The target is a DUF413 domain-containing protein from Gammaproteobacteria.

Target sequence (residues cited without a prefix): MSETAFRQGKKRFFDTKKFPRGFAKSGDFTLAEEDILTRYGDTMLGLESGELQPENADEEHFLKVLANPELAENKLEKAWFVVGVIFNAIRLV

Starting antibody Fv (heavy chain H: and light chain L:, each numbered sequentially): VH: EVQLVESGGGLVQPDGSLRLSCAVSGYIITSNDNLNWIRQTPGKGLEWVASVYGPDYTNYNPSVKGRITISRDGSKNTFYLQMNSLRAEDTAVYYCAKSEIRYGFYWLDVWGQGTLVTVSS VL: DIQLTQSPSSLSASVGDRVTITCRASKSISEYGRNNFNWYQQKPGRAPKLLIYAVDELQSGVPSRFSGSGSGTHFTLTISSLQPEDFATYYCQQFSYGSWTFGQGTKVEIK

Computed backbone of the complex, before any changes:
Amino acid sequence: MSETAFRQGKKRFFDTKKFPRGFAKSGDFTLAEEDILTRYGDTMLGLESGELQPENADEEHFLKVLANPELAENKLEKAWFVVGVIFNAIRLV
Amino acid sequence: EVQLVESGGGLVQPDGSLRLSCAVSGYIITSNDNLNWIRQTPGKGLEWVASVYGPDYTNYNPSVKGRITISRDGSKNTFYLQMNSLRAEDTAVYYCAKSEIRYGFYWLDVWGQGTLVTVSS
Amino acid sequence: DIQLTQSPSSLSASVGDRVTITCRASKSISEYGRNNFNWYQQKPGRAPKLLIYAVDELQSGVPSRFSGSGSGTHFTLTISSLQPEDFATYYCQQFSYGSWTFGQGTKVEIK
């Protein structure tokens, strides 16, 4: 799974506030999306926050996609928006 | 603590030019920082002017496109707004504001106190 | 281009009242089911201050009496029990496709 120049995170990515049982157990993600988020999510978050600088063209393109989702070209970029969908969705209690 | 301080406002003639500065303190700006210029008038309220998103993506309100350029200088920890061909409708208080991002959501977290630009009629 | 229209443009209310401000978008602002929508408070002579981001997330340090809701074209800011320090103008705001849009503002006066 090294098809991208996008750096894997130094640790597996989790969001325990919004997904206390992890991405896989939430029922909101495909297996491919869960794998992408777990492996690359920490890097994507760091690039968003500015803690990481982009080091290659794939990472630079991700920054453009954040501001303009129509530019999304790959599953990594699209998986990040799936988190946003779930983050903002109205749910029945 | 992150702070933004605008400067460079003042009185200018129609068709004139000004360069506004947004000095950043509390962190070192990077190539992927997002920064925005917002202006405010009593009649129009808040209006977005220009943004920079990462190293090579800028965007402008159509009303100012072609006359206004946003830029950054990392060595001075400063963003700039170059304003040319100024018109009366450009009279406003100009704020710089830092955007924050989480999961592709954007908001304006830190604002400067503003600098007044007056274009004489 | 998306336009945001707030209602009301101004209001007066007493301390302790529940206040609701609405913001309507000229077209849906949902992108991939996401609503990039925020609320700001501005006091006279001051820059705007973020209250709520991502529709309903309360910014750190903002009192819990503030809340937000909505989706698509209809959004609300609610102050559950108005306090004297809540005298201000409130702005809604959206971000889509690299562009920011603000509502015209709602002035809240305390009787």

All structures and binding outcomes here come from prediction, and none has been measured.

The first variant, H:p.Arg102Leu, is classified as affinity-enhancing by prediction. This CDR-H3 position gives up a salt bridge with Asp15 and packs against Phe87 instead. A compact nonpolar side chain apparently serves better here than a long charged one, and the variant becomes the incumbent.

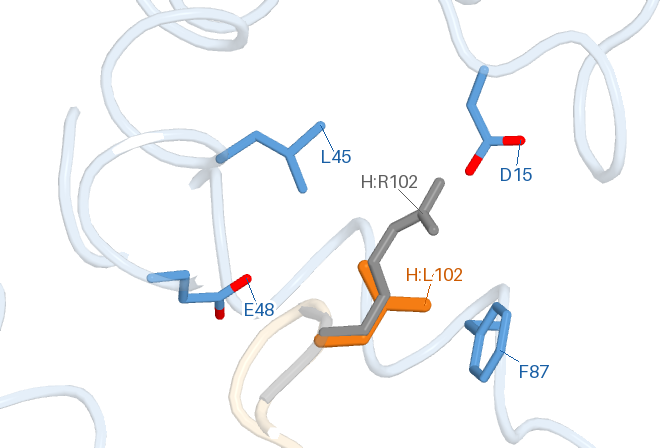
H:p.Arg102Leu near Asp15 and Phe87, with the old side chain gray, the new one orange and target residues blue. The close-ups each come from a single predicted structure, whose polar contacts are dashed; the text goes by what most predictions agree on, which may be fewer bonds.

In the computational screen, L:p.Tyr32His + L:p.Phe95Tyr is predicted to weaken binding. In CDR-L1, tyrosine rests on Pro69 and Phe81, whereas histidine only grazes Val85. In CDR-L3, position 95 loses its contact with Ala67. The lost packing may outweigh small gains nearby, and the pair is discarded.

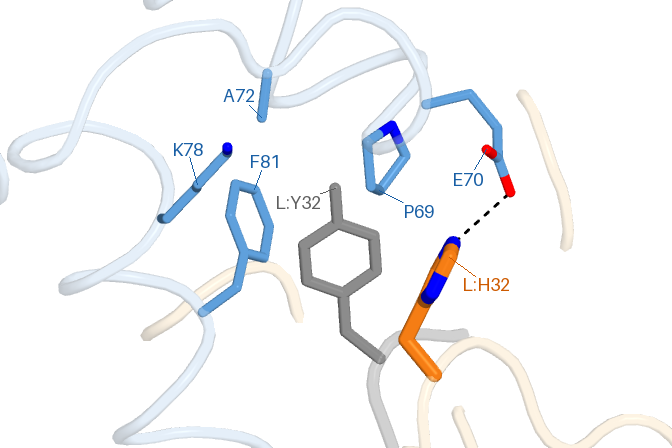
L:p.Tyr32His with Pro69 and Phe81.

For H:p.Gly54Trp + H:p.Phe105Gln, predicted binding is higher. Glycine in CDR-H2 makes no stable contact, but tryptophan lies across Pro54, Glu60, Leu63 and Lys64. In CDR-H3, glutamine only brushes Gly84, Phe87 and Asn88, where phenylalanine had packed. The broad indole ring plausibly supplies the gain, although it is not tested alone. Both changes enter the incumbent.

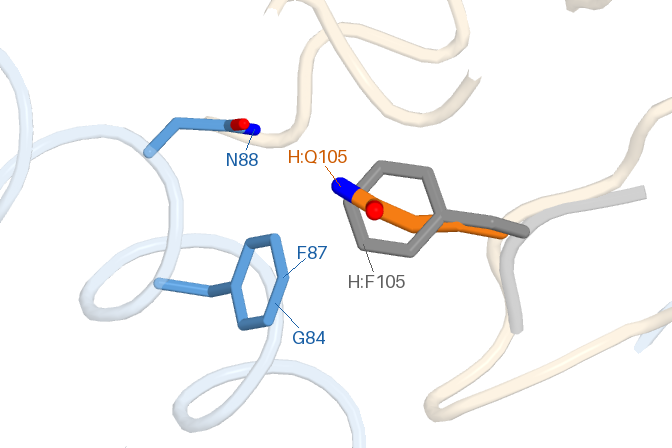
H:p.Phe105Gln with Gly84, Phe87 and Asn88.

Computed against the incumbent, L:p.Tyr32His alone is about flat for binding and is not adopted. Histidine retains the packing on Pro69 and Glu70 but loses a hydrogen bond to the Pro69 backbone. This suggests that L:p.Phe95Tyr caused the earlier setback, though the background has since changed.

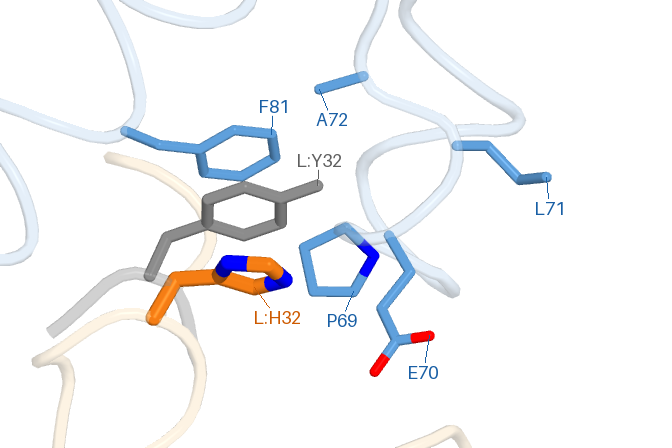
L:p.Tyr32His with Pro69 and Glu70.

When H:p.Asn32Ser + H:p.Ile101Met is introduced, the predicted complex is far weaker, with no reliable pose. In the incumbent, H:Asn32 of CDR-H1 hydrogen-bonds to Gln53 and the backbones of Leu47 and Leu52, while H:Ile101 of CDR-H3 packs on Glu48 and Leu66. Serine may be too short for that network, or methionine a poor fit. Neither is kept.

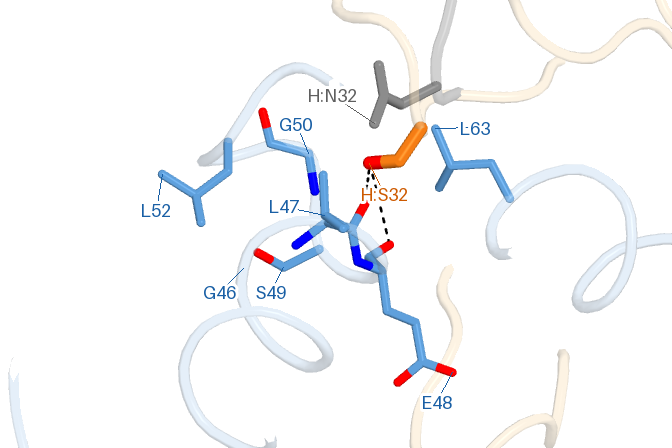
H:p.Asn32Ser with Leu47, Gly50 and Leu52.

The variant L:p.Tyr32Val is classified as roughly neutral for predicted affinity, so the incumbent stands. Valine keeps the Pro69 contact while losing the backbone hydrogen bond and the packing on Glu70. Neither the ring nor its hydroxyl seems essential here.

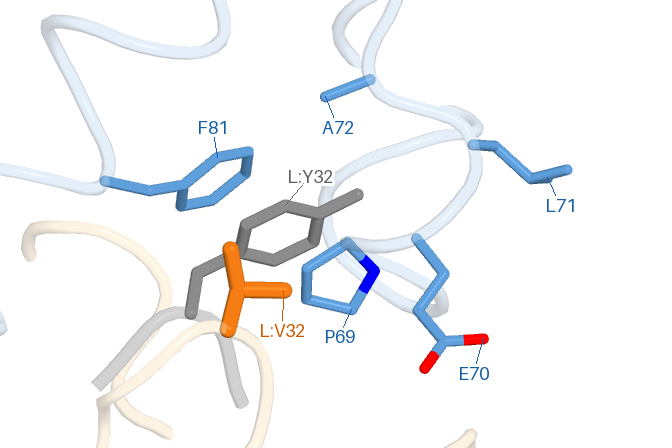
L:p.Tyr32Val with Pro69 and Glu70.

The screen predicts that H:p.Leu102Tyr + L:p.Glu57Gln weakens binding. Leucine only skims Leu45 and Glu48 in the current model, whereas tyrosine packs on Leu45 and hydrogen-bonds to Asp15. In CDR-L2, glutamine reduces a salt bridge with Lys18 to a hydrogen bond and exchanges Phe87 for Arg91 as a packing partner. The lost charge may matter, and the pair is rejected.

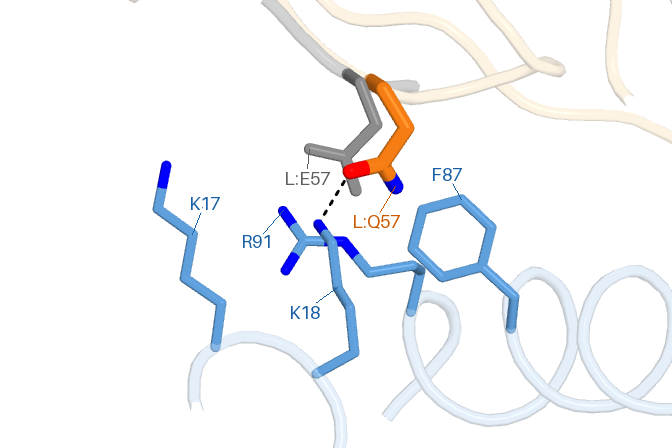
L:p.Glu57Gln with Lys17, Lys18, Phe87 and Arg91.

For H:p.Tyr103Leu + L:p.Arg34Phe, predicted binding is far lower, and both changes are dropped. H:Tyr103 of CDR-H3 packs among Phe13, Trp80 and Val83 and hydrogen-bonds to Asp15. Leucine keeps the backbone bond to Glu48 and some hydrophobic packing, but reaches neither Phe13 nor Asp15. In CDR-L1, phenylalanine retains Pro69 and Phe81 but loses Gly84. H:Asn32 also loses its bonds to the target backbone, so the damage appears to spread.

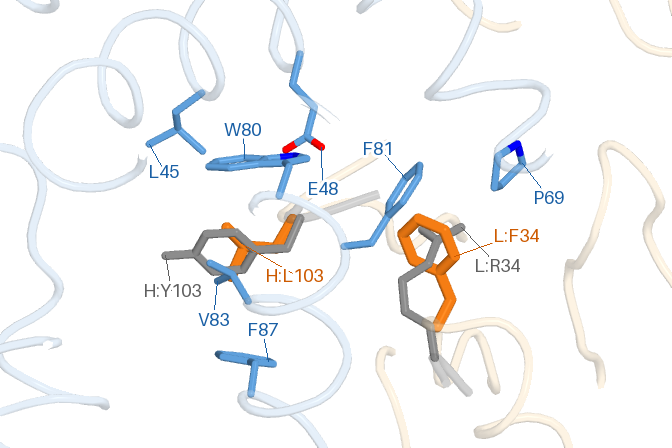
H:p.Tyr103Leu + L:p.Arg34Phe with Pro69, Trp80, Phe81 and Val83.

Relative to the incumbent, H:p.Tyr53Asp + H:p.Tyr103His is computed to be strongly negative for binding. No dependable pose emerges, and the variant is set aside. Aspartate puts a charge where a CDR-H2 ring covered Ala67, while histidine is smaller and more polar than the tyrosine against Trp80. Either could be responsible.

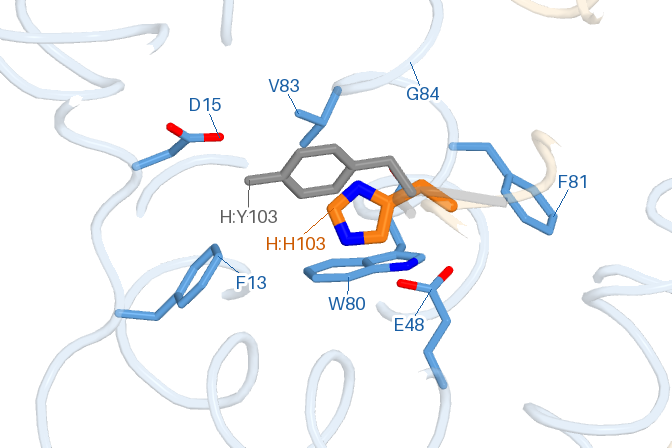
H:p.Tyr103His, overlaid on the earlier pose, with Phe13, Asp15 and Trp80.

With H:p.Tyr106Glu + L:p.Phe95Gln, the modelled complex is weaker and adopts a different pose. H:Tyr106 of CDR-H3 packs on Leu66 and hydrogen-bonds to its backbone, whereas glutamate finds no lasting partner. L:Gln95 bonds to Lys11, replacing a faint contact with Ala67. Removing these rings may unseat the binder, and the incumbent is retained.

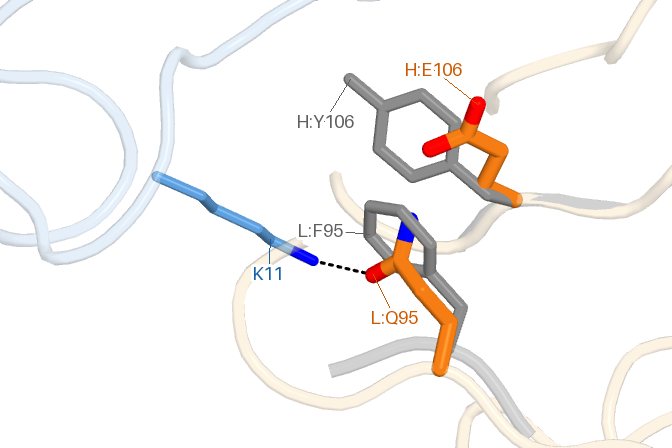
H:p.Tyr106Glu + L:p.Phe95Gln with Lys11, the old binder overlaid on the new pose.

The single change H:p.Ile101Tyr is classified as strongly affinity-reducing by prediction and is discarded. No credible pose remains. The space that isoleucine fills against Glu48 and Leu66 probably demands a particular shape, which a large flat ring cannot match.

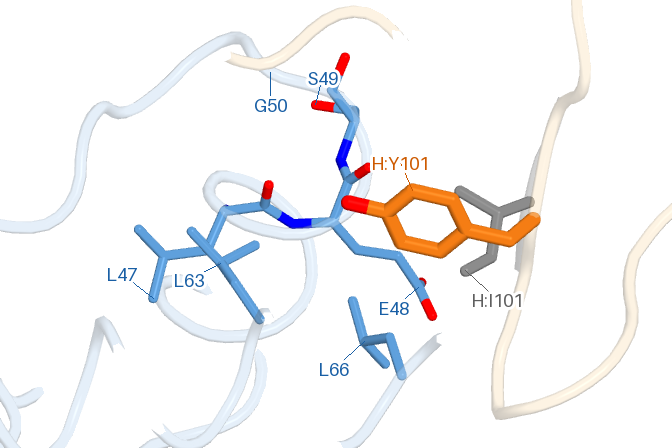
H:p.Ile101Tyr, overlaid on the earlier pose, with Glu48, Leu63 and Leu66.

In the screen, H:p.Tyr103Gly + L:p.Tyr32Phe is predicted to weaken binding greatly, leaving no trustworthy pose, and is not pursued. Phenylalanine removes only the hydroxyl that bonds to Pro69, at a position that tolerates histidine and valine. The likelier cause is glycine, which vacates the hydrophobic site around Trp80.

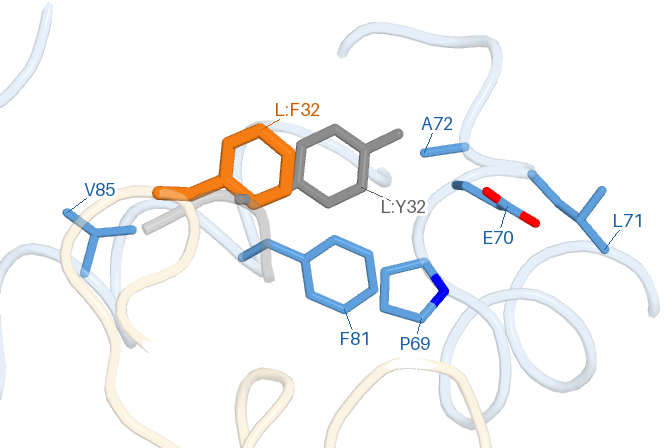
L:p.Tyr32Phe, overlaid on the earlier pose, with Pro69 and Glu70.

For H:p.Leu102Glu + L:p.Val55Ile, predicted binding is much lower and the pose is unresolved. Both original residues touch the target lightly, H:Leu102 at Leu45 and Glu48, and L:Val55 of CDR-L2 at Asn88. Repulsion between the new glutamate and Glu48 is plausible, though crowding by isoleucine cannot be excluded. The incumbent stays.

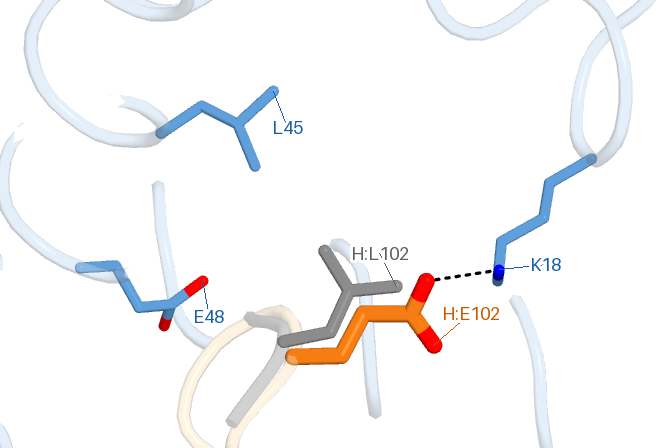
H:p.Leu102Glu with Lys18, Leu45 and Glu48.

The computed comparison of H:p.Tyr106Gly with the incumbent is sharply negative for binding, and the change is rejected. The model finds no convincing pose. Glycine removes both the packing and the hydrogen bond at Leu66 and may loosen CDR-H3, which points to this tyrosine as an anchor.

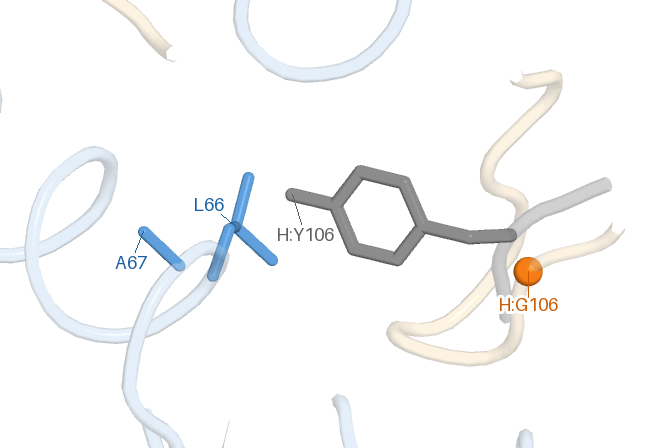
H:p.Tyr106Gly with Leu66 and Ala67.

When L:p.Arg34Tyr + L:p.Asp56Gln is introduced, the predicted complex is tighter. Tyrosine keeps Pro69 but gives up arginine's contacts with Phe81 and Gly84. In CDR-L2, glutamine forfeits a salt bridge with Arg91 and lightly touches Lys18, Ala89 and Ile90. H:Gln105 now packs on Gly84, but other contacts disappear, so the contacts do not readily explain the gain. This variant becomes the incumbent.

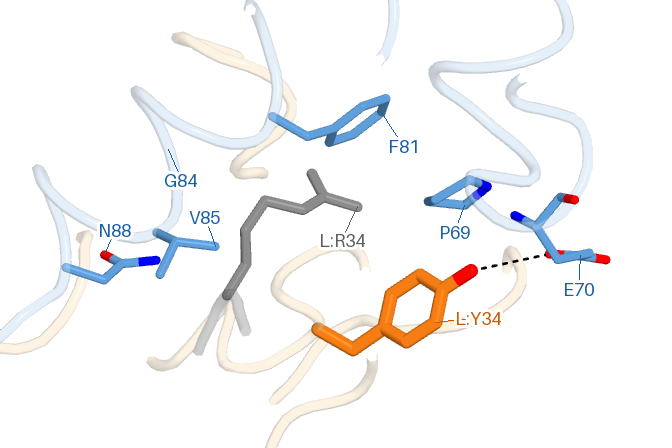
L:p.Arg34Tyr with Pro69, Phe81 and Gly84.

The variant H:p.Leu102Phe + L:p.Tyr97Ser is classified as reducing predicted affinity and is not retained. Leucine packs on Phe87, whereas phenylalanine merely brushes it and neighbouring residues. In CDR-L3, serine replaces ring packing on Glu70 with a hydrogen bond. L:Glu57 also loses its salt bridge, by now with Lys17. Poorer packing at either changed site could contribute.

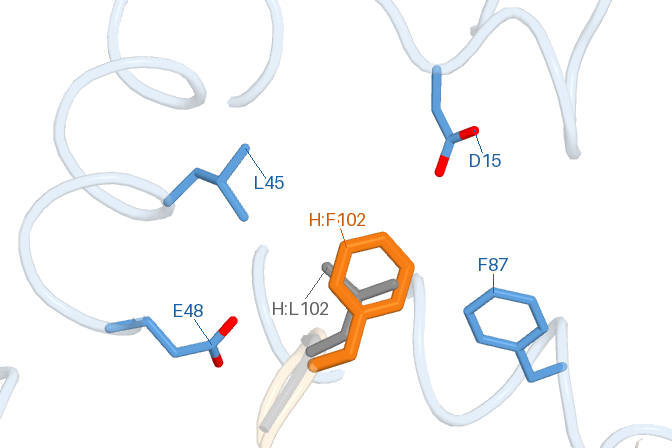
H:p.Leu102Phe with Asp15, Leu45, Glu48 and Phe87.

The screen predicts far weaker binding for H:p.Asn32Tyr + H:p.Tyr103Val, which yields no reliable pose and is discarded. Tyrosine is probably too bulky to reproduce asparagine's bonds to Leu47 and Gln53, while valine is too short to span the site from Trp80 to Asp15. Their effects cannot be separated.

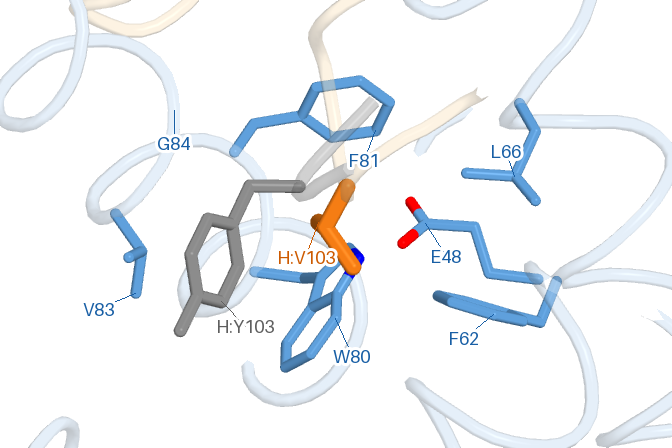
H:p.Tyr103Val, overlaid on the earlier pose, with Glu48, Trp80 and Val83.

The best design overall carries H:p.Gly54Trp + H:p.Arg102Leu + H:p.Phe105Gln + L:p.Arg34Tyr + L:p.Asp56Gln. It is predicted to bind far better than the starting antibody, with moderate confidence in the modelled interface.

Final sequence: VH: EVQLVESGGGLVQPDGSLRLSCAVSGYIITSNDNLNWIRQTPGKGLEWVASVYWPDYTNYNPSVKGRITISRDGSKNTFYLQMNSLRAEDTAVYYCAKSEILYGQYWLDVWGQGTLVTVSS VL: DIQLTQSPSSLSASVGDRVTITCRASKSISEYGYNNFNWYQQKPGRAPKLLIYAVQELQSGVPSRFSGSGSGTHFTLTISSLQPEDFATYYCQQFSYGSWTFGQGTKVEIK

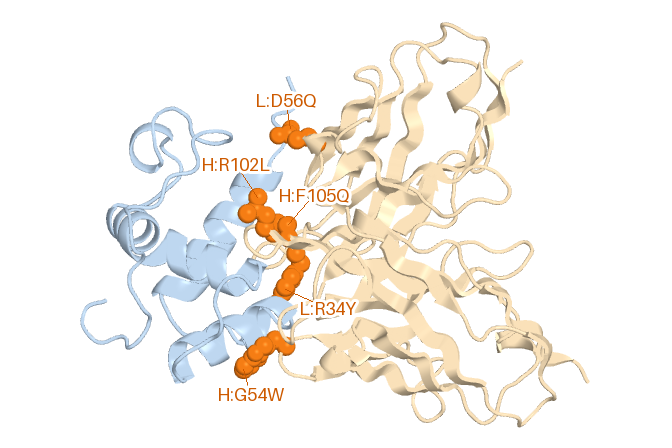
The final complex, with the target pale blue, the binder pale orange and side chains that differ from the start as orange spheres.

The predictions favor a binder centred on CDR-H3, with isoleucine at H:101 against Glu48 and Leu66 and tyrosine at H:106, since the single replacements tried at both positions fare badly. They also favor tyrosine at H:103, whose ring meets Phe13, Trp80, Val83 and Phe87 while its hydroxyl can reach Asp15, and asparagine at H:32 for hydrogen bonds to Leu47 and Gln53. Every variant replacing either is far worse, although each carries a second change.

Around this core, the models prefer leucine at H:102 beside Phe87. With less direct evidence, they support tryptophan at H:54 over Pro54 and Leu63, glutamine at H:105 beside Asn88, tyrosine at L:34 on Pro69 and an acidic L:57 near Lys17 and Lys18. Position L:32 is permissive. The changes to avoid are bulk at H:101, smaller side chains at H:103 or H:106, and probably an acid or aromatic ring at H:102. Salt bridges need not all be preserved, as two of the accepted variants give one up.